# Side-chain changes in a nanobody against a Lawsonella DUF4298 protein

Target, a DUF4298 domain-containing protein from Lawsonella (possibly a single domain of it): MDDKKLLARIEEMESILNRLTTLLSEADGLLTEVEGAVPSYEKIKEYYCGPLQREDVEAYDAGKIPPDVPCGILSEDAIYDLFFEYQNTAIHMLELATTMVKTA

Starting nanobody: QVQLVESGGGLVQAGGSLRLSCAASGSDISKHAMGWYRQAPGKQRELVATILNYGFTIYADSVKGRFTISRDNAKNTVYLQMNSLKPEDTAVYYCRHYDPKRRGTSSYWGQGTQVTVSS

Structure prediction before any mutation:
Amino acid sequence: MDDKKLLARIEEMESILNRLTTLLSEADGLLTEVEGAVPSYEKIKEYYCGPLQREDVEAYDAGKIPPDVPCGILSEDAIYDLFFEYQNTAIHMLELATTMVKTA
Amino acid sequence: QVQLVESGGGLVQAGGSLRLSCAASGSDISKHAMGWYRQAPGKQRELVATILNYGFTIYADSVKGRFTISRDNAKNTVYLQMNSLKPEDTAVYYCRHYDPKRRGTSSYWGQGTQVTVSS
């Protein structure tokens, strides 16, 4: 084998190894953070599915919340966007895991 | 130009059942969040149930175990099966179509159908 072909192949494979090793480590870190955030998501669901979010909207409409307090949580659309993104992220993870298992 | 037409409301005795339908046109409901909301006189409109595009469902605590949201994609229709009805379920029920676009997207709402539960 040509010495240049040998070295080029090793360089390419080393580069791929390093990139995949880094990428998988970073992915695991993010997945751990998302796993830890599941209870926080459930807390928002409980807030919206029970009476509390509507009670806080009523307090907002009655002028009881200072105008400089961020109130994005009182928007149904913001909460619906979160539900949608959570579902889509979960489906994406299932599809990716299927691909990775099939190629392992 | 999504249009939503609710039907199936009416008067029912406590403990009874009703099934609401929401026929959609102008949009493929299988790609969107669809839901049921209700508004009693003098109260805010509130969530009853929602079904997301992959079939995940979310229910208000007050209806869990009694109400079931479902859809028939072939008929482009969303349903709400309401069992064990209580007088506090009395309200106008609205169908909602929600597009999760990042631009502060519109919901489309139906005209509403009255549900009255007598004790």

The site was mostly helical. One stretch of the target carried Tyr48, Cys49 and Arg54, and another ran from acidic Glu76 and Asp77 through Tyr80, Phe83 and Phe84 to Gln87 and Ile91.

No binding measurements went into this account; every structure and effect was predicted. Each candidate was built on the best design so far, called the template. Changes always refer to the nanobody, and numbering is sequential along each chain rather than by an antibody scheme.

## Candidate 1: F56Q and I58Y

In CDR2, Phe56 lay against the target's Gln87 and Ile91, and Ile58 against its Phe83. Predicted binding deteriorated sharply with this pair of changes, and no reliable pose emerged. Losing a hydrophobic ring at 56 or crowding position 58 could each have been responsible.

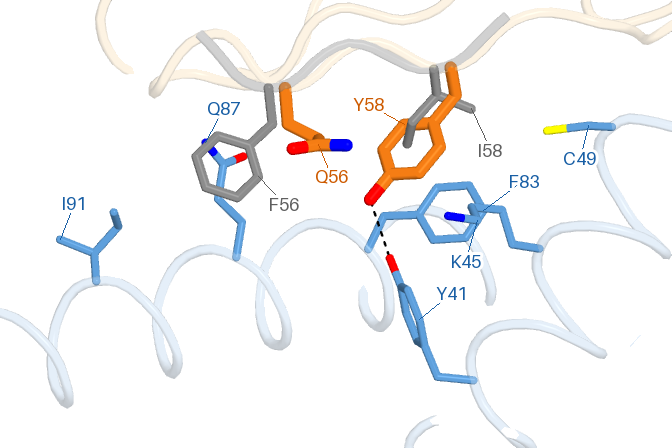
F56Q and I58Y near the target's Phe83, Gln87 and Ile91, with old side chains in gray, new ones in orange and target residues in blue. Throughout, dashed lines are the polar contacts of just the one model drawn; the text goes by what most predictions agree on, which may be fewer bonds.

## Candidate 2: Y54N

Tyr54 of CDR2 touched the target's Gln87 and Ile91, and its backbone hydrogen-bonded to Gln87. The Y54N binder was a much weaker predicted hit than the template, with no trustworthy placement. Small, polar asparagine probably could not replace the ring's cover over Ile91.

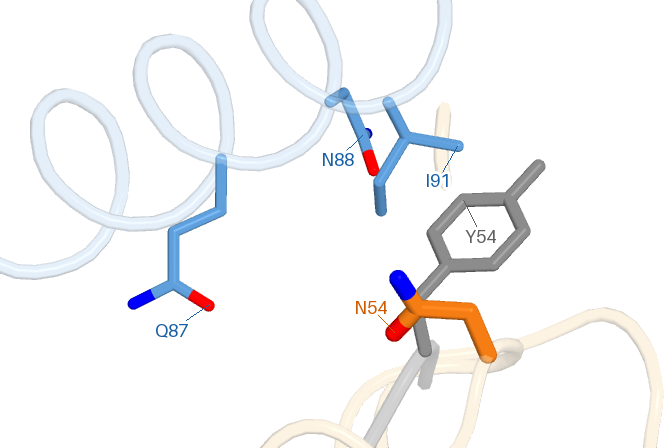
Y54N beside the target's Gln87, Asn88 and Ile91.

## Candidate 3: R102K

Arg102 in CDR3 had no consistent contact with the target. With R102K, modelled recognition continued about unaltered. Lysine found no steady partner either and kept the positive charge, so the target likely saw little difference. The template stayed.

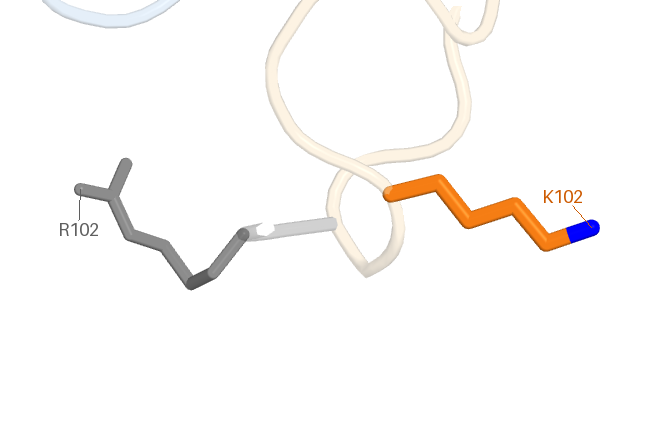
R102K, with the old binder overlaid on the new pose and no target residue near enough to draw.

## Candidate 4: N53S

Asn53 in CDR2 rested on the target's Phe84 and hydrogen-bonded to its Gln87. Predicted affinity for the N53S variant went down steeply, and its position on the target became uncertain. Serine can also hydrogen-bond, but may have been too short to serve here.

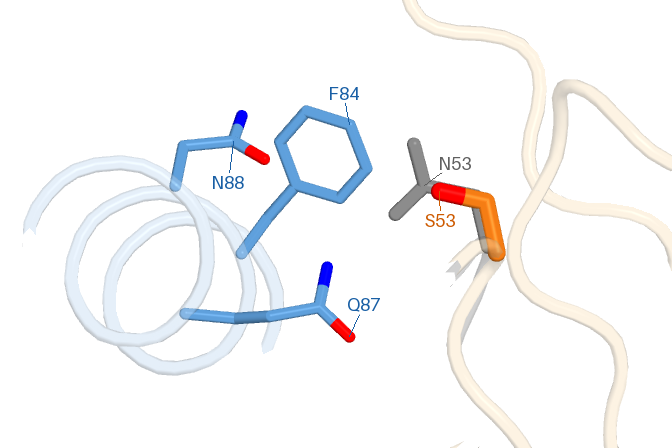
N53S overlaid on the earlier design's pose, near the target's Phe84, Gln87 and Asn88.

## Candidate 5: L52Q and G55Q

Leu52 sat against the target's Phe83 and Gln87, while Gly55, also in CDR2, only grazed Gln87. With both changes, predicted engagement was badly impaired and no convincing complex formed. A polar amide may have suited Phe83 poorly, or the loop may have needed glycine's flexibility; the pair could not distinguish these.

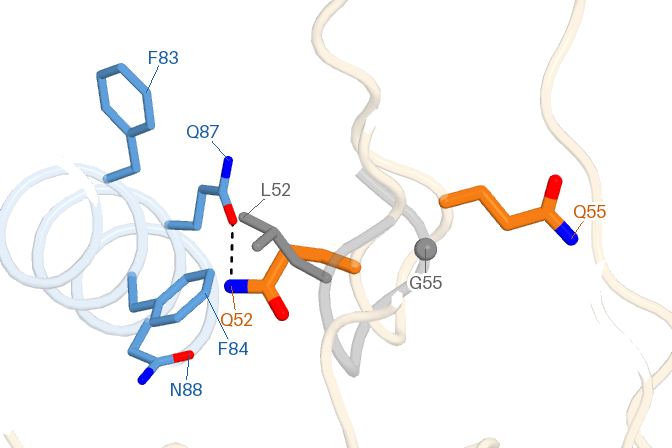
L52Q and G55Q near the target's Phe83, Phe84, Gln87 and Asn88.

## Candidate 6: I58V

Here Ile58, which leaned on the target's Phe83, was changed alone. Relative to the template, computed binding deteriorated, and the pose was no longer dependable. Valine is just one carbon smaller, which suggested that this contact needed isoleucine's reach as well as its hydrophobicity.

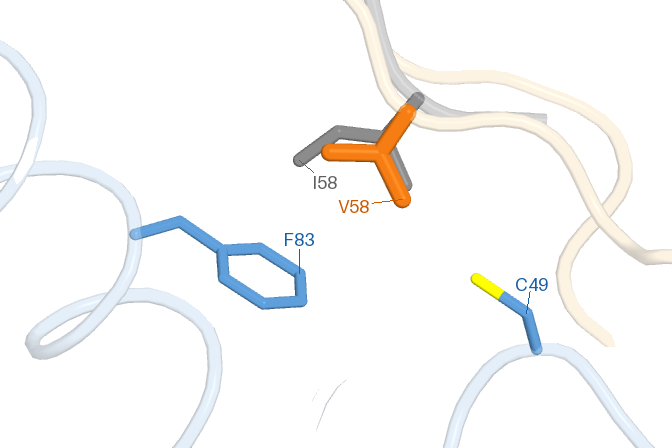
I58V beside the target's Cys49 and Phe83.

## Candidate 7: Y54W and Y98W

Tyr54 contacted the target's Gln87 and Ile91. Tyr98, in CDR3, lay on the target's Tyr80 and hydrogen-bonded to its Asp81. The double-tryptophan binder was a far weaker hit in the prediction, without a settled binding mode. Either larger ring might have fitted badly, so neither could be blamed individually.

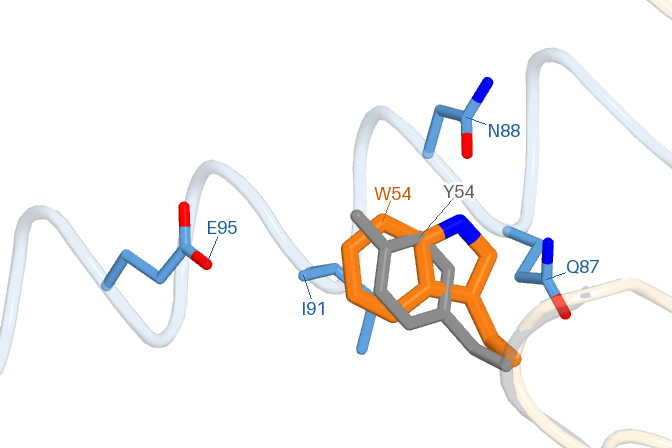
Y54W overlaid on the earlier design's pose, near the target's Gln87, Asn88, Ile91 and Glu95.

## Candidate 8: Y54T

Threonine replaced the Tyr54 ring that covered the target's Gln87 and Ile91. Predicted recognition deteriorated severely, leaving no credible pose. Threonine offered a hydroxyl too, but much closer to the backbone, and probably lacked the necessary reach and flat surface.

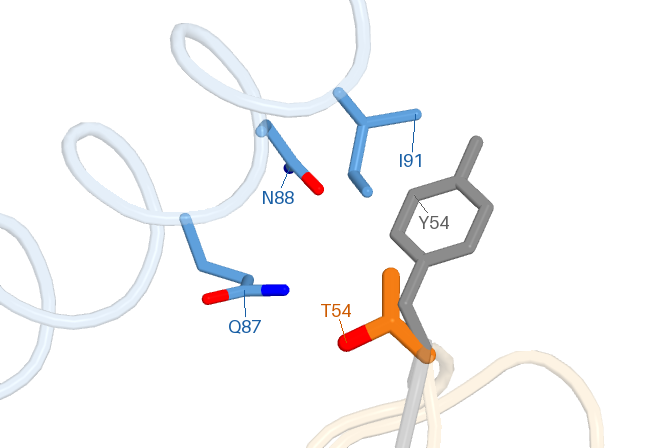
Y54T with the target's Gln87, Asn88 and Ile91.

## Candidate 9: Y98L

This change removed Tyr98's ring, which touched the target's Tyr80, and its hydroxyl, which bonded to the target's Asp81. Predicted affinity went up, and Y98L entered the template.

Leu98 kept the Tyr80 contact without the Asp81 bond. Elsewhere, the nanobody's Tyr37 gained a hydrogen bond and its Arg96 a salt bridge, both to the target's Glu76. Its Phe56 shifted from target Ile91 to Ala90, and its Asn53 left target Phe84. A compact hydrophobic side chain may have let the binder settle more comfortably around Tyr80.

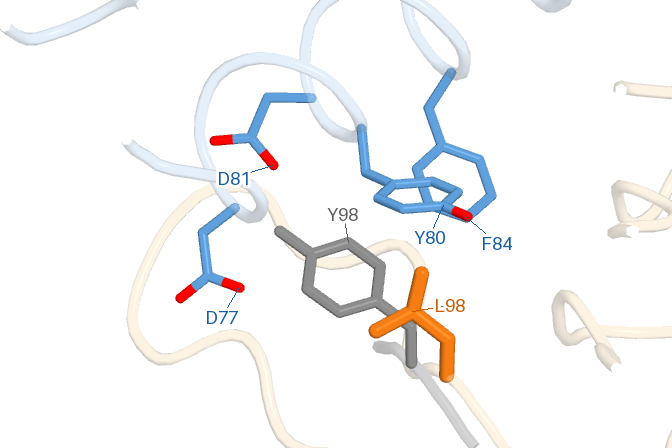
Y98L among the target's Asp77, Tyr80, Asp81 and Phe84.

## Candidate 10: Y54V

On the Y98L template, Tyr54 still met the target's Gln87 and Ile91. With valine there, modelled engagement was heavily impaired and the binder could not be placed reliably. Hydrophobicity alone seemed insufficient. Taken with asparagine, threonine and the paired tryptophan, this pointed to a need for tyrosine's particular size and shape.

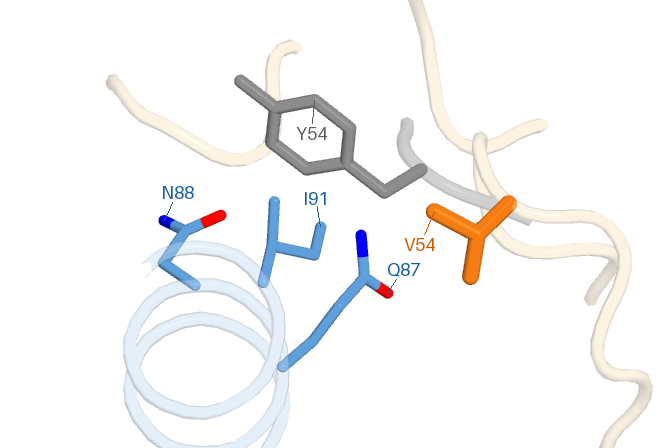
Y54V next to the target's Gln87, Asn88 and Ile91.

## Candidate 11: L52F

Leu52 by now touched the target's Phe83, Phe84 and Gln87. Predicted binding improved with L52F, which was carried forward.

Phe52 kept those neighbours and also reached the target's Tyr80, plausibly because a broad ring filled this aromatic patch better. The nanobody's Phe56 regained target Ile91, and its Ile58 picked up target Tyr48 and Cys49. Its Asn53 and Tyr54 both lost their hydrogen bonds to Gln87, so those bonds were apparently dispensable in this setting.

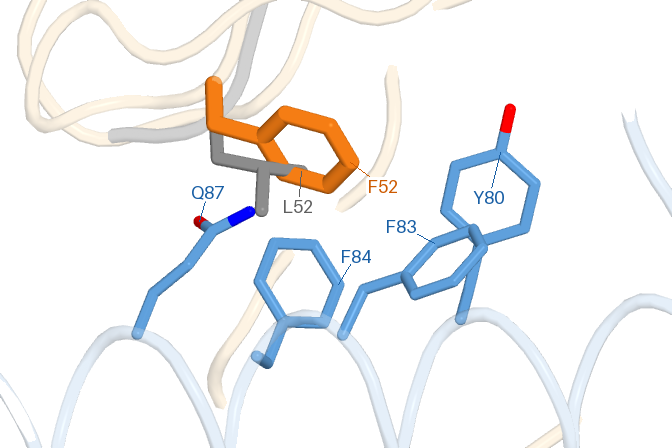
L52F with the target's Tyr80, Phe83, Phe84 and Gln87.

## Candidate 12: R103K

Arg103 in CDR3 rested against the target's Asp81. The R103K binder was a comparable predicted hit to the template and was not kept. Lysine made no lasting contact, and the nanobody's Phe56 slipped off target Ile91. The arginine's contact probably contributed little.

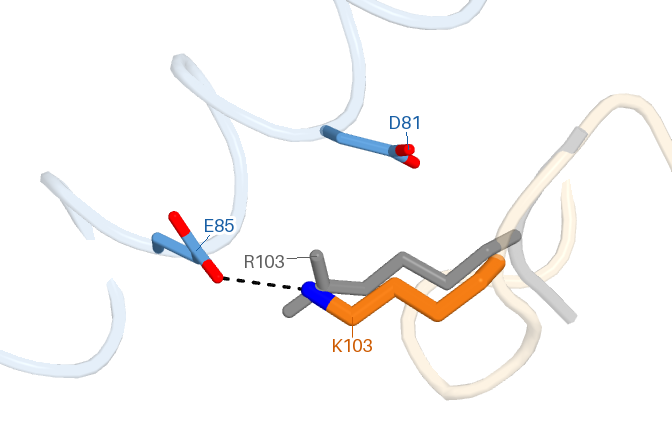
R103K near the target's Asp81 and Glu85.

## Candidate 13: H32G and A33G

In CDR1, His32 had no steady partner, while Ala33 touched the target's Phe84. With both turned to glycine, predicted recognition improved, and the pair joined the template.

Gly32 only brushed the target's Phe84, and Gly33 its Tyr80. The nanobody's Asn53 gained a hydrogen bond to target Asn88, its Tyr37 traded a hydrogen bond to Tyr80 for packing against it, and its Ile58 left target Tyr48. Extra room or flexibility may have helped the neighbouring residues settle, but the contacts gave no clear explanation, and neither change was tested alone.

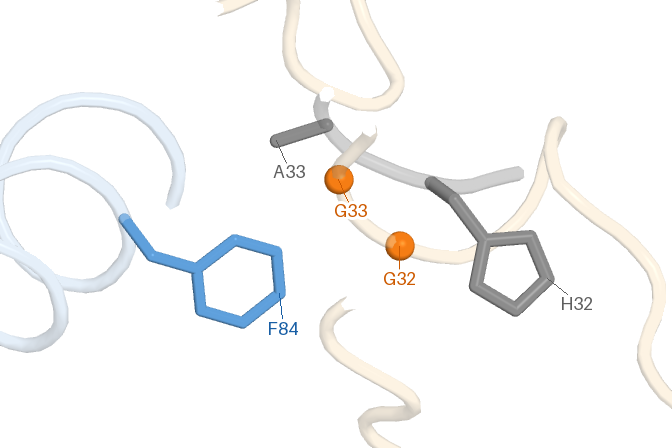
H32G and A33G near the target's Phe84.

## Candidate 14: T105K

Thr105 in CDR3 made no regular contact with the target. Predicted affinity for T105K stayed about the same, so threonine remained. Despite acidic target residues in the vicinity, lysine formed no stable interaction, perhaps because it stayed mobile and solvated.

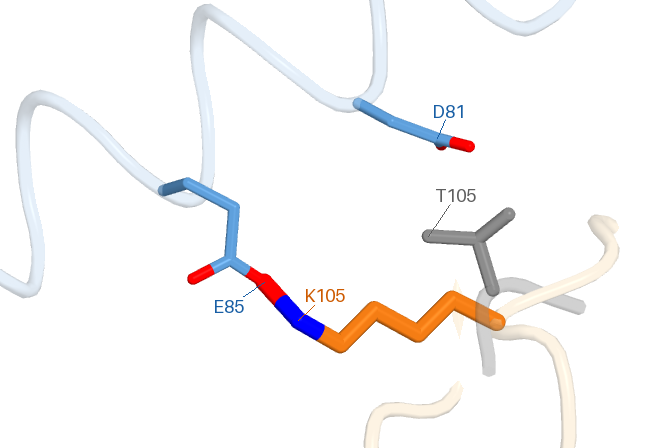
T105K with the target's Asp81 and Glu85.

## Candidate 15: L98N

Leu98 lay against the target's Tyr80 and Phe84. With the similarly sized asparagine, modelled engagement was impaired, and leucine was retained.

Asn98 touched and hydrogen-bonded to Tyr80 but lost Phe84. The nanobody's Thr50 also lost its hydrogen bond to Tyr80, and its Asn53 the one to Asn88. Since leucine outperformed both tyrosine and asparagine, compact nonpolar packing seemed more valuable here than a hydrogen bond.

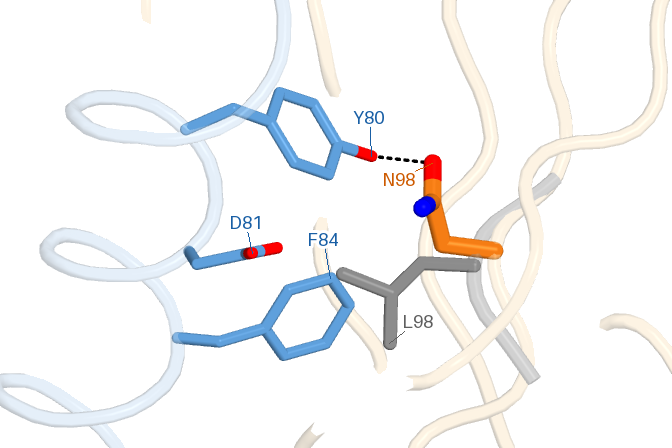
L98N beside the target's Tyr80, Asp81 and Phe84.

## Candidate 16: T50K and R96M

Thr50 of CDR2 and Arg96 of CDR3 both pressed on the target's Tyr80. Thr50 also hydrogen-bonded to it, while Arg96 formed a salt bridge with target Asp77 and a hydrogen bond to the Glu76 backbone. Predicted binding deteriorated drastically, with no dependable pose. Methionine could not supply the salt bridge, and lysine may have forced a long, charged chain into a tight spot; either could account for the loss.

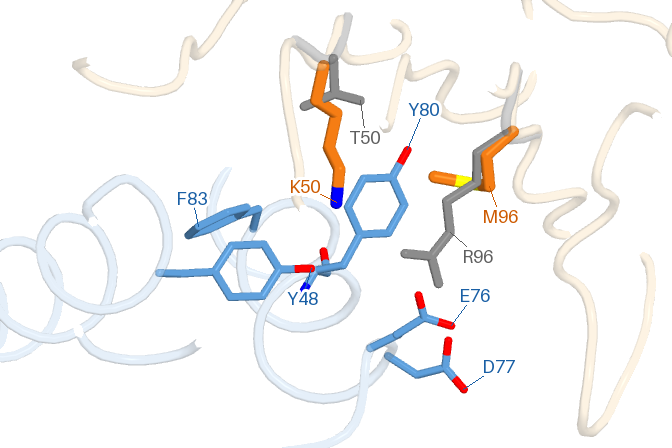
T50K and R96M overlaid on the earlier design's pose, near the target's Tyr48, Glu76, Asp77, Tyr80 and Phe83.

## The resulting design

The best design was candidate 13, combining H32G, A33G, L52F and Y98L. Its predicted binding was far better than the starting nanobody's, although confidence in the modelled interface was only moderate.

Final sequence: QVQLVESGGGLVQAGGSLRLSCAASGSDISKGGMGWYRQAPGKQRELVATIFNYGFTIYADSVKGRFTISRDNAKNTVYLQMNSLKPEDTAVYYCRHLDPKRRGTSSYWGQGTQVTVSS

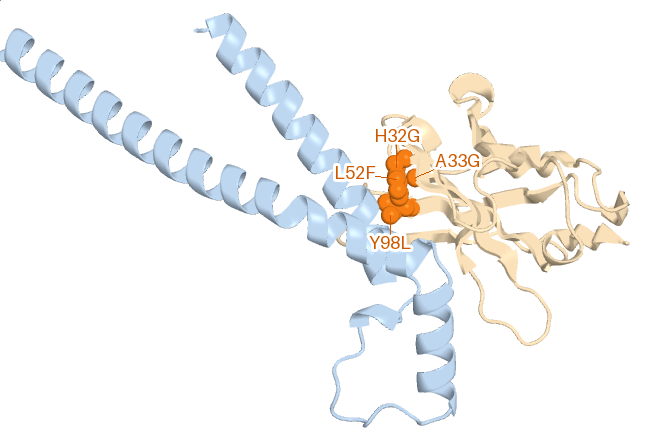
The whole final complex, with the target in pale blue, the binder in pale orange and side chains differing from the start as orange spheres.

## What this target wants from a binder

The predictions favored close hydrophobic packing on the target's Tyr80, Phe83 and Phe84. On the binder, that meant an aromatic ring at 52, compact leucine at 98 and isoleucine rather than valine at 58, with Pro100 also resting on Phe84. Glycines at 32 and 33 were favored as a pair.

Toward the target's Gln87, Asn88 and Ile91, the models preferred keeping the binder's Asn53 and Tyr54. Its Phe56, Thr50 and Arg96 also looked worth keeping, though each was changed only in a pair. Arg96 supplied a positive charge for target Asp77. The untested framework contributed too, with Tyr37 and Leu47 on target Tyr48, and salt bridges from Arg45 to target Glu76 and Glu46 to target Arg54.

The predictions argued against shortening binder residues 53, 54 or 58 and against polar groups at 98. Lysine at 102, 103 or 105, where it found no steady partner, offered no predicted gain.